Target, a polyketide synthase dehydratase domain-containing protein from Alistipes (possibly a single domain of it): MLRNELYTLEQLGGGPAEGAARCFRVRLNAAHPLFAGHFPGQPVLPGVCTLDMVREALSEAVGRPCRFTAVRDCKFTAPVDPRLTQQLEISLRADAGRIDATVTDRERTVLKLKASYTDLHV

Starting binder, a nanobody (VHH): QLQLVESGGGLVQAGGSMRLSCAASGTGLIIGMGWHRQAPGKQRELVAKILFEDTIYDDSVKGRFTISRDNTKNTVYLQMNSLKVEDTAVYYCAALELGFGLGWYWGQGTQVTVSS

Modelled complex:
């Protein structure tokens, strides 16, 4: 389990209207053993982990566990070194089984995602 | 629950070729697939993998093995050329699935035996 071991996730602000952007803060655990193996001497957050963070944020926004059913566009636009980056922000809009999300380190974009999703009780 | 089925193993003479395939069945999004191998008395080691668009090979197989993926069938292939006795091992298919979390799954393994 990555959440509460590799990172923590908290929603920023109140509950938005449908279709409005939802924002989350990720705080990375730079001491997580994953960084020793990926990569020795040059730790990097794997892009798949960032993608799973967005899925967790989506689940919170929806209020039920969610999974991606298709990835229409997924761009990893900058590496994340946990020695330099201790937190990330996720901004997502989700409606009708579609999500658009951006993950940033301050103003630097790390991930842009467009995907389809379903939840556990659709 | 993701299930992986390997096929294509067997006996081959040194210098020969063999193709392994692995089909994934399940409902989650498969974001990576690859092959590991385990020779007798040794630890399981990476042979090759595809993660998103990135392909990674172990140095011992570069230039001889080629990994490819058919996304329409969730199937990964390992073309093994110029086989050596040292390539003898059980070859395991592996897949990384993003469902309600990240899941790493293994196949049952297929024996590849390279005779001199």

The site combined helical target residues (Val48, Leu51, Asp52, Arg55), strand residues (Cys66, Arg67, Phe68, Val71, Phe76) and the loop residues Pro65 and Leu120. The starting nanobody met this largely hydrophobic surface with all three binding loops, CDR1, CDR2 and CDR3. Residues are numbered sequentially along each chain, not by an antibody scheme.

All structures and effects reported here were computed, and remain plausible predictions that no measurement has confirmed. Each mutant was made from and compared with the template, meaning the best design up to that point.

## Mutant 1: Leu29Val and Ile31Asn

Together, Leu29Val and Ile31Asn in CDR1 had a large negative predicted effect. In the template, binder Leu29 lay against target Val71 and binder Ile31 against target Val48, whereas the mutant could not be placed reliably. Shortening one hydrophobic side chain and making the other polar probably eroded this packing, although their contributions could not be separated.

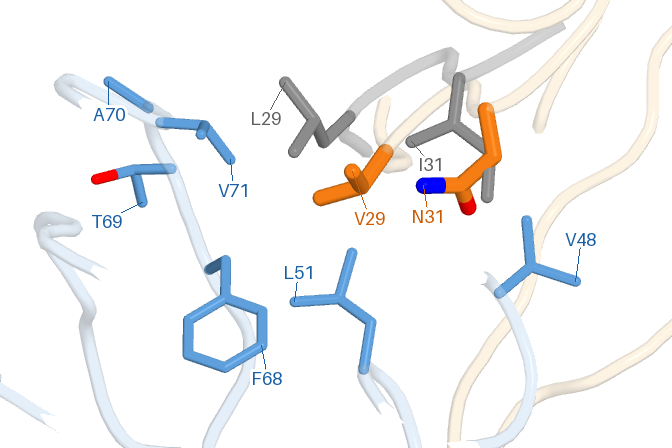
Leu29Val and Ile31Asn overlaid on the template pose, with old side chains in gray, new ones in orange and target residues, including Val48, Leu51, Phe68 and Val71, in blue. In every panel, a dashed line is a polar contact in that particular model; the text follows the consensus of the predictions, so the two can differ.

## Mutant 2: Gly28Ser and Gly99Trp

With Gly28Ser in CDR1 and Gly99Trp in CDR3, predicted binding was much weaker. Both glycines had grazed target Arg67, and Gly99 also lay beside target Arg55 and Cys66. No dependable pose emerged. Glycine permits tight turns and close backbone approaches, and either replacement may have interfered with these.

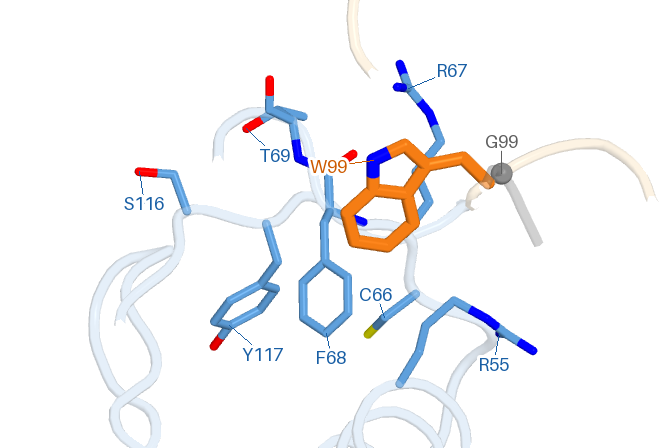
Gly99Trp overlaid on the template pose near target Arg55, Cys66, Arg67 and Phe68.

## Mutant 3: Gly99Arg

Gly99Arg alone was predicted to diminish binding sharply. The binder's position became uncertain, even though the original glycine had made only light contact. A long side chain may not fit at this point in CDR3, and its positive charge could have added repulsion from target Arg55 and Arg67.

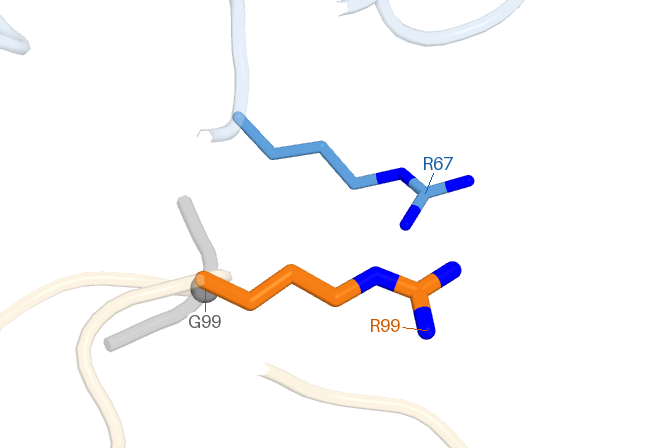
Gly99Arg beside target Arg67.

## Mutant 4: Phe52Tyr

Phe52Tyr in CDR2 left predicted binding about the same and was not kept. The phenylalanine had touched target Val48, Leu51 and Phe76, while the tyrosine lay against target Cys74 and Phe76. Binder Thr27 also lost its backbone hydrogen bond to target Arg67. Either aromatic ring appeared acceptable here, with the new contact perhaps offsetting the losses.

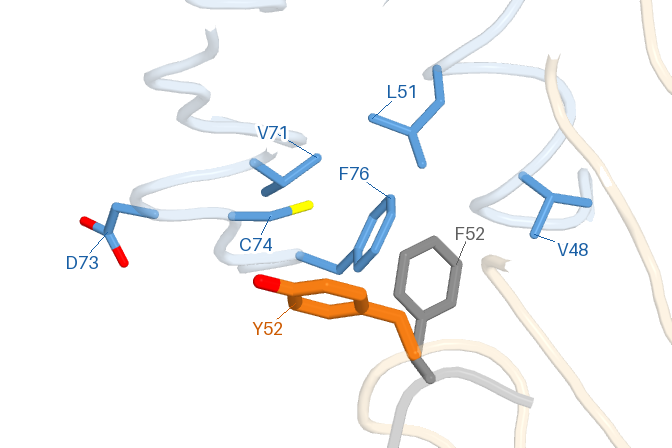
Phe52Tyr among target Val48, Leu51, Cys74 and Phe76.

## Mutant 5: Leu98Val

The predicted effect of Leu98Val in CDR3 was strongly negative. Binder Leu98 had sat between target Leu51 and Asp52 on the helical side and Phe68 on the strand side, and the mutant gave no trustworthy complex. Valine is also hydrophobic but is shorter and branches nearer the backbone, which suggested that reach and shape mattered here.

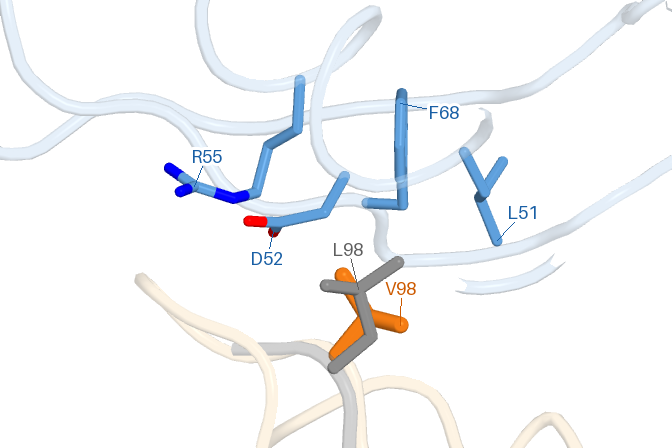
Leu98Val with target Leu51, Asp52, Arg55 and Phe68.

## Mutant 6: Thr27Gln and Leu102Lys

Pairing Thr27Gln in CDR1 with Leu102Lys in CDR3 made predicted binding far weaker. Binder Thr27 had formed a backbone hydrogen bond to target Arg67, and binder Leu102 had rested on target Val48 and Asp52. The mutant's pose was unresolved. Lysine could in principle pair with the aspartate, but a charge against the valine may have been costly. Neither edit was tested alone.

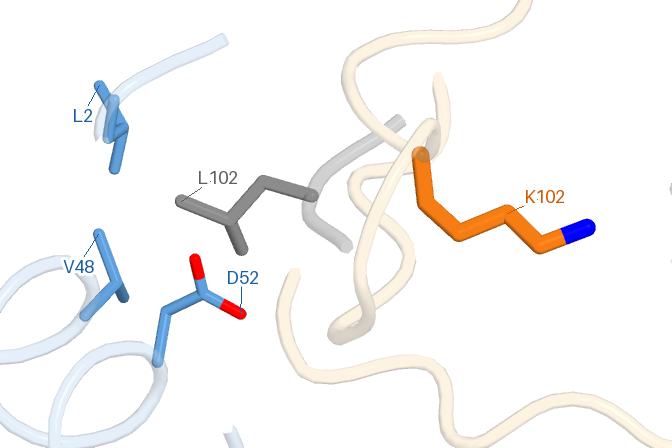
Leu102Lys overlaid on the template pose near target Leu2, Val48 and Asp52.

## Mutant 7: Thr27Ser

Thr27Ser was predicted to be essentially neutral, so the template was unchanged. Serine preserved the backbone hydrogen bond to target Arg67, and binder Phe52 picked up a contact with target Cys74. The threonine methyl group thus seemed dispensable, as expected for an interaction made through the main chain.

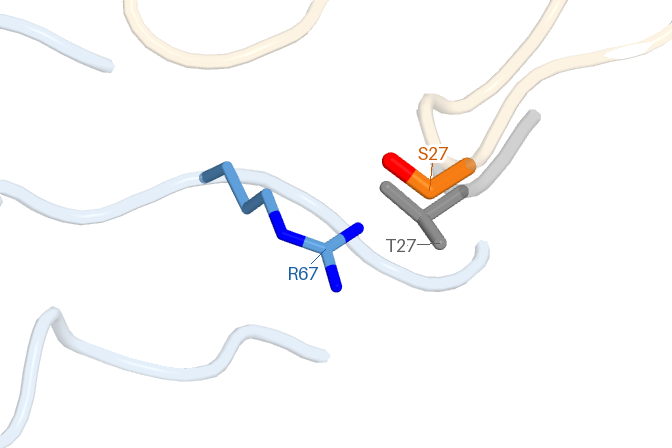
Thr27Ser next to target Arg67.

## Mutant 8: Leu98Asn and Leu102Asn

The CDR3 edits Leu98Asn and Leu102Asn were predicted to diminish binding greatly. Between them, the leucines had covered target Val48, Leu51, Asp52 and Phe68, and without them no convincing arrangement was found. Asparagine is close to leucine in size but polar, so the likely cost was the loss of hydrophobic packing at one or both positions.

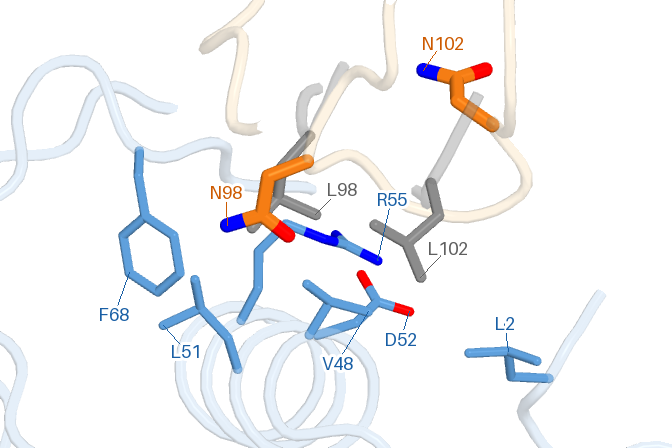
Leu98Asn and Leu102Asn overlaid on the template pose, with target Val48, Leu51, Asp52 and Phe68.

## Mutant 9: Leu96Phe

Leu96Phe in CDR3 had a positive predicted effect, and this mutant became the template. Both side chains contacted target Val48, but the interface changed elsewhere. Binder Leu46 met target Phe39, binder Lys49 hydrogen-bonded to target His38, and binder Leu51 reached target Gly47, while the bond from binder Thr27 to target Arg67 disappeared. The larger ring may have seated the nanobody so that its framework and CDR2 engaged more surface.

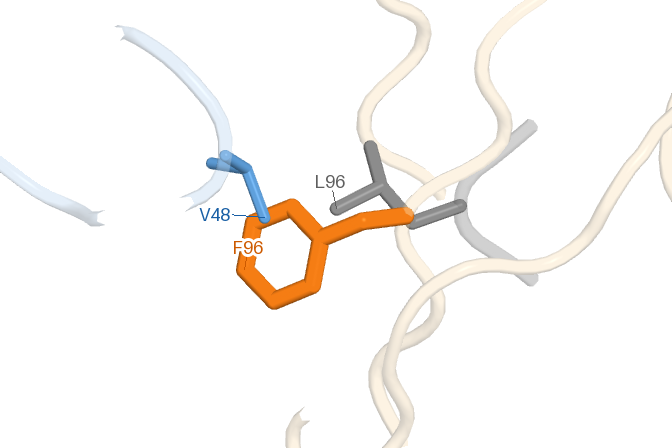
Leu96Phe against target Val48.

## Mutant 10: Phe96Tyr and Phe100Tyr

Phe96Tyr and Phe100Tyr, both in CDR3, were together predicted to boost binding and were carried forward. Binder residue 96 stayed on target Val48. Binder residue 100 kept its backbone hydrogen bond to target Arg55 and its packing against target Pro65, Cys66, Arg67 and Leu120. Each edit added a hydroxyl group, but the unchanged contacts did not explain the gain.

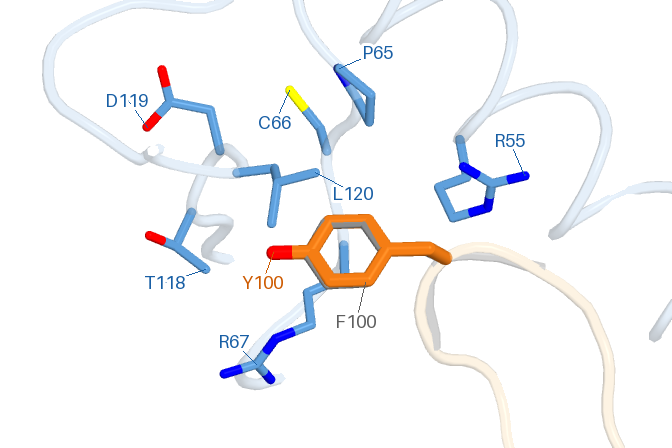
Phe100Tyr with target Arg55, Pro65, Cys66, Arg67 and Leu120.

## Mutant 11: Tyr96Phe

The reversion Tyr96Phe gave weaker predicted binding, and Tyr96 was retained. Either ring lay against target Val48. Because binder Tyr100 stayed in place, this comparison isolated a benefit from the hydroxyl at position 96. No hydrogen bond to the target accounted for it, though a polar ring tip might suit a partly exposed location.

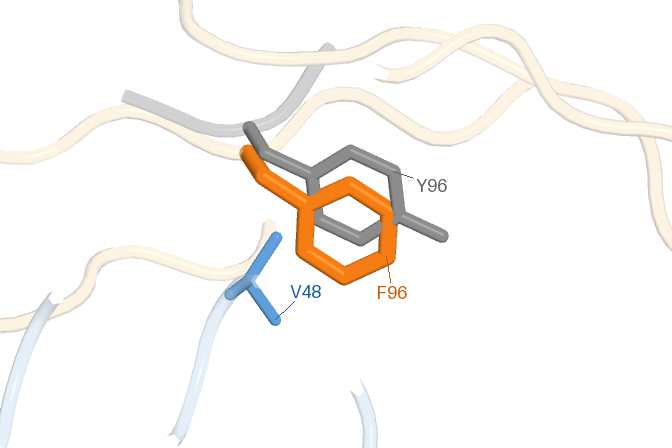
Tyr96Phe beside target Val48.

## Mutant 12: Tyr100Leu

For Tyr100Leu, the predicted effect was large and negative. Leucine maintained the backbone hydrogen bond to target Arg55 and still touched target Pro65 and Leu120, but lost the packing against target Cys66 and Arg67. A broad, flat ring probably covers this stretch of strand in a way that a branched aliphatic chain cannot.

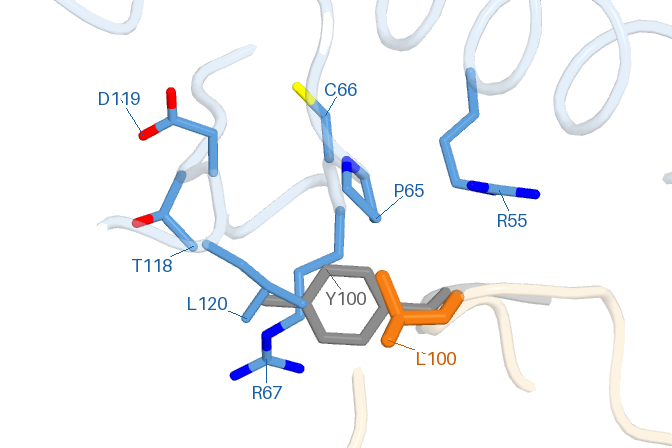
Tyr100Leu among target Arg55, Pro65, Cys66, Arg67 and Leu120.

## Mutant 13: Ile56Met

Ile56Met in CDR2 made no appreciable difference to predicted binding and was set aside. Isoleucine had no persistent contact with the target, whereas the longer methionine reached target Phe39. This peripheral contact may have been too modest to repay the cost of ordering a flexible side chain.

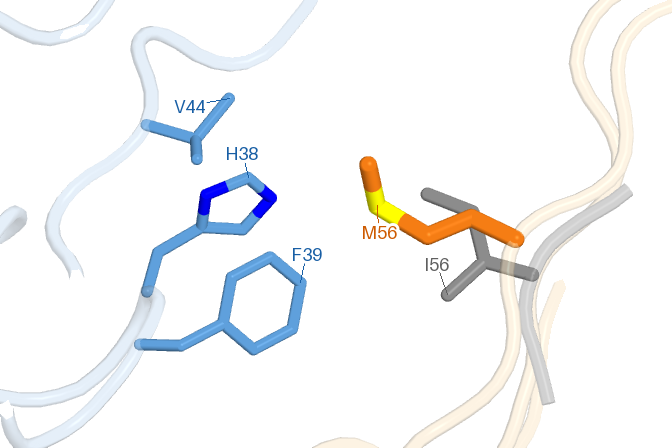
Ile56Met near target His38, Phe39 and Val44.

## Mutant 14: Ile31Val and Asp54Glu

After Ile31Val in CDR1 and Asp54Glu in CDR2, predicted binding was little changed, and neither edit was adopted. Binder residue 31 exchanged target Val48 for target Leu51, and residue 54 only brushed target Phe76 with either acidic side chain. Binder Ile56 gained a contact with target Phe39. Both edits conserved side-chain character, which may explain why the pair was tolerated.

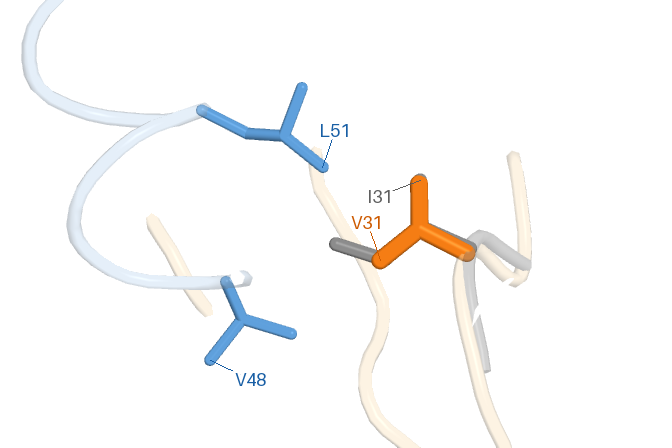
Ile31Val in the double mutant, with target Val48 and Leu51.

## Mutant 15: Ile31Val

On its own, Ile31Val was also predicted to be neutral, and the template kept Ile31. The contact again moved from target Val48 to target Leu51, apparently an even trade between hydrophobic partners. This implied that Asp54Glu had not been masking a substantial effect in the preceding mutant.

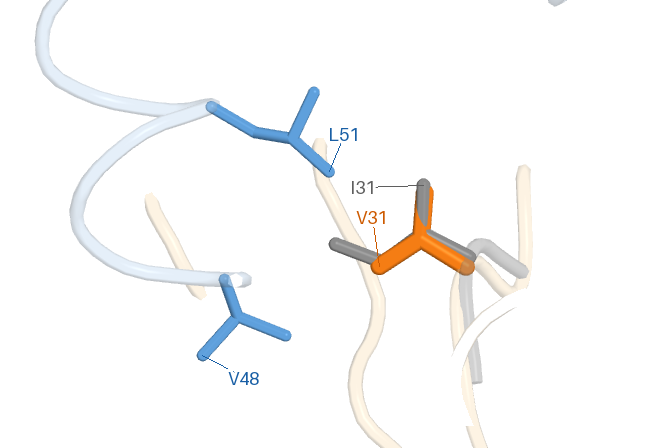
Ile31Val alone, with target Val48 and Leu51.

## Mutant 16: Leu51Tyr

Leu51Tyr in the binder's CDR2 was predicted to diminish binding. The leucine had fitted against target Gly47, Val48 and Phe76, and of these the tyrosine kept only Phe76. A new contact between binder Ile56 and target Phe39 did not compensate. The rigid ring was perhaps too bulky for the close approach to target Gly47 and Val48.

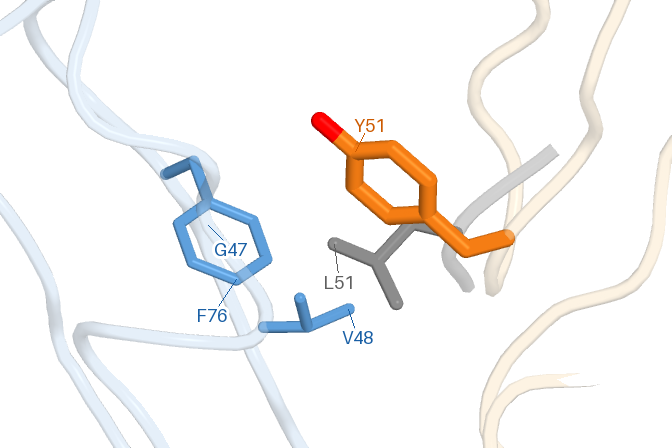
Leu51Tyr next to target Gly47, Val48 and Phe76.

## Mutant 17: Gly28Phe

Gly28Phe in CDR1 led to much weaker predicted binding. The mutant had no well-defined pose, yet the glycine had made no consistent target contact in this template, so lost contacts offered no explanation. The loop may need glycine's flexibility or small size, a reading also compatible with the double mutant containing Gly28Ser.

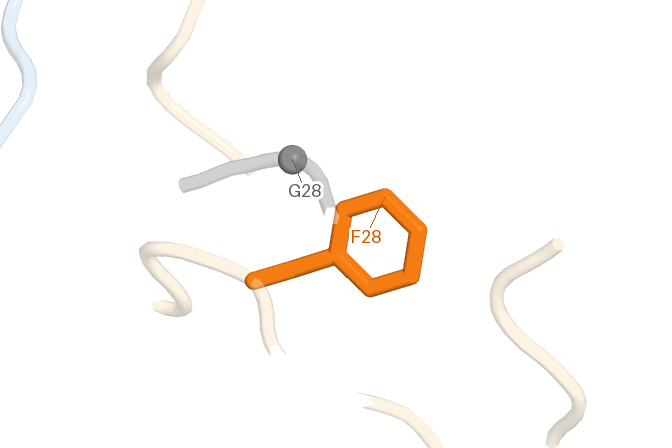
Gly28Phe, with no target residue near enough to be drawn.

## Mutant 18: Leu29Asn

Leu29Asn in CDR1 had a strongly negative predicted effect. In this template binder Leu29 leaned on target Phe68, and with asparagine the complex could not be modelled with confidence. A polar amide is a poor substitute against an aromatic surface. The earlier mutant containing Leu29Val hinted that length might matter too, although it also carried another edit.

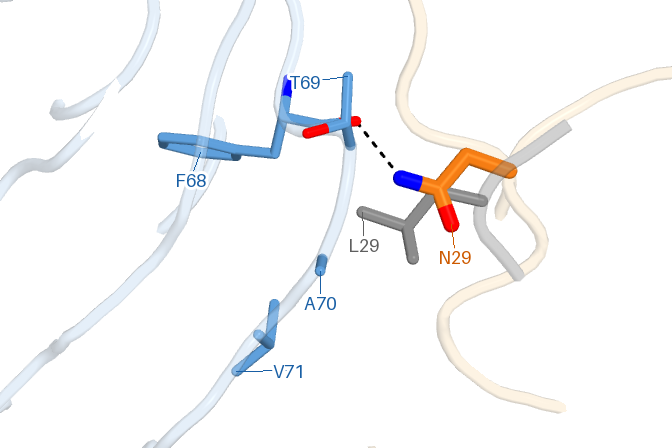
Leu29Asn near target Phe68, Thr69, Ala70 and Val71.

## Mutant 19: Lys49Tyr

With Lys49Tyr in CDR2, predicted binding was stronger, and the edit was kept. The lysine's hydrogen bond to target His38 gave way to tyrosine packing against target Val44, and the pose shifted. Binder Tyr96 gained contacts with target Val44 and Leu45, while binder Leu51 left target Gly47. Covering this hydrophobic helical patch probably outweighed the lost polar interaction.

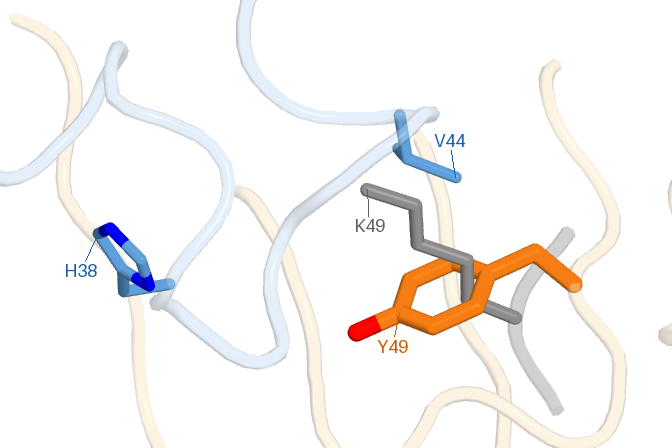
Lys49Tyr with target His38 and Val44.

## The best design and the target's preferences

Mutant 19 was the best design overall. It carried Lys49Tyr, Leu96Tyr and Phe100Tyr relative to the starting nanobody, and had far stronger predicted binding and a confidently modelled interface.

Final sequence: QLQLVESGGGLVQAGGSMRLSCAASGTGLIIGMGWHRQAPGKQRELVAYILFEDTIYDDSVKGRFTISRDNTKNTVYLQMNSLKVEDTAVYYCAAYELGYGLGWYWGQGTQVTVSS

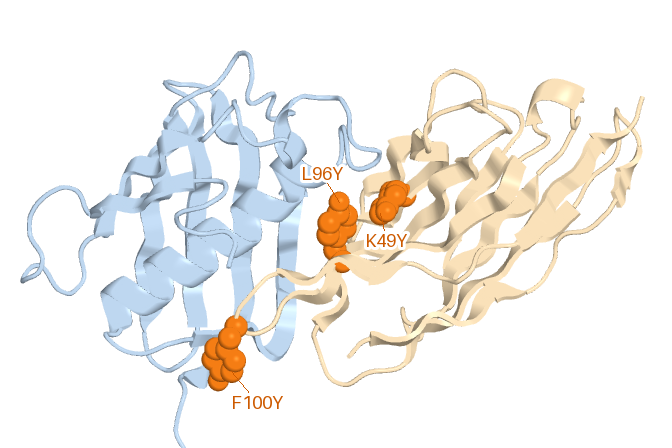
The whole final complex, with the target in pale blue, the binder in pale orange and the side chains from Lys49Tyr, Leu96Tyr and Phe100Tyr as orange spheres.

The predictions favored broad hydrophobic and aromatic coverage of this target, much of it from CDR3. Tyrosine was preferred at binder position 96, over target Val44, Leu45 and Val48. Leucine suited position 98, against target Leu51, Asp52, Arg55 and Phe68. Position 100 needed an aromatic ring across target Pro65, Cys66, Arg67 and Leu120, and both it and binder Gly99 made backbone hydrogen bonds to target Arg55. Binder Leu102 covered target Leu2, Val48 and Asp52 and is probably best left hydrophobic, although it was edited only in pairs.

In CDR2, the predictions favored tyrosine at position 49, which joined framework Leu46 on target Val44, and leucine at position 51, against target Val44, Val48 and Phe76. Binder Phe52 lay on target Leu51, Val71, Cys74 and Phe76, at a position that had also accepted tyrosine, and binder Asp54 hydrogen-bonded to the backbone of target Phe76. Conservative edits at binder positions 27, 31, 54 and 56 made little predicted difference.

The binder edits that the predictions disfavored were large side chains in place of Gly28 or Gly99, polar replacements for the contacting leucines, smaller aliphatic residues at positions 98 and 100, and tyrosine at position 51. Gly28 and Leu29 appeared worth preserving even though neither was among the final contacts, possibly because they help shape CDR1.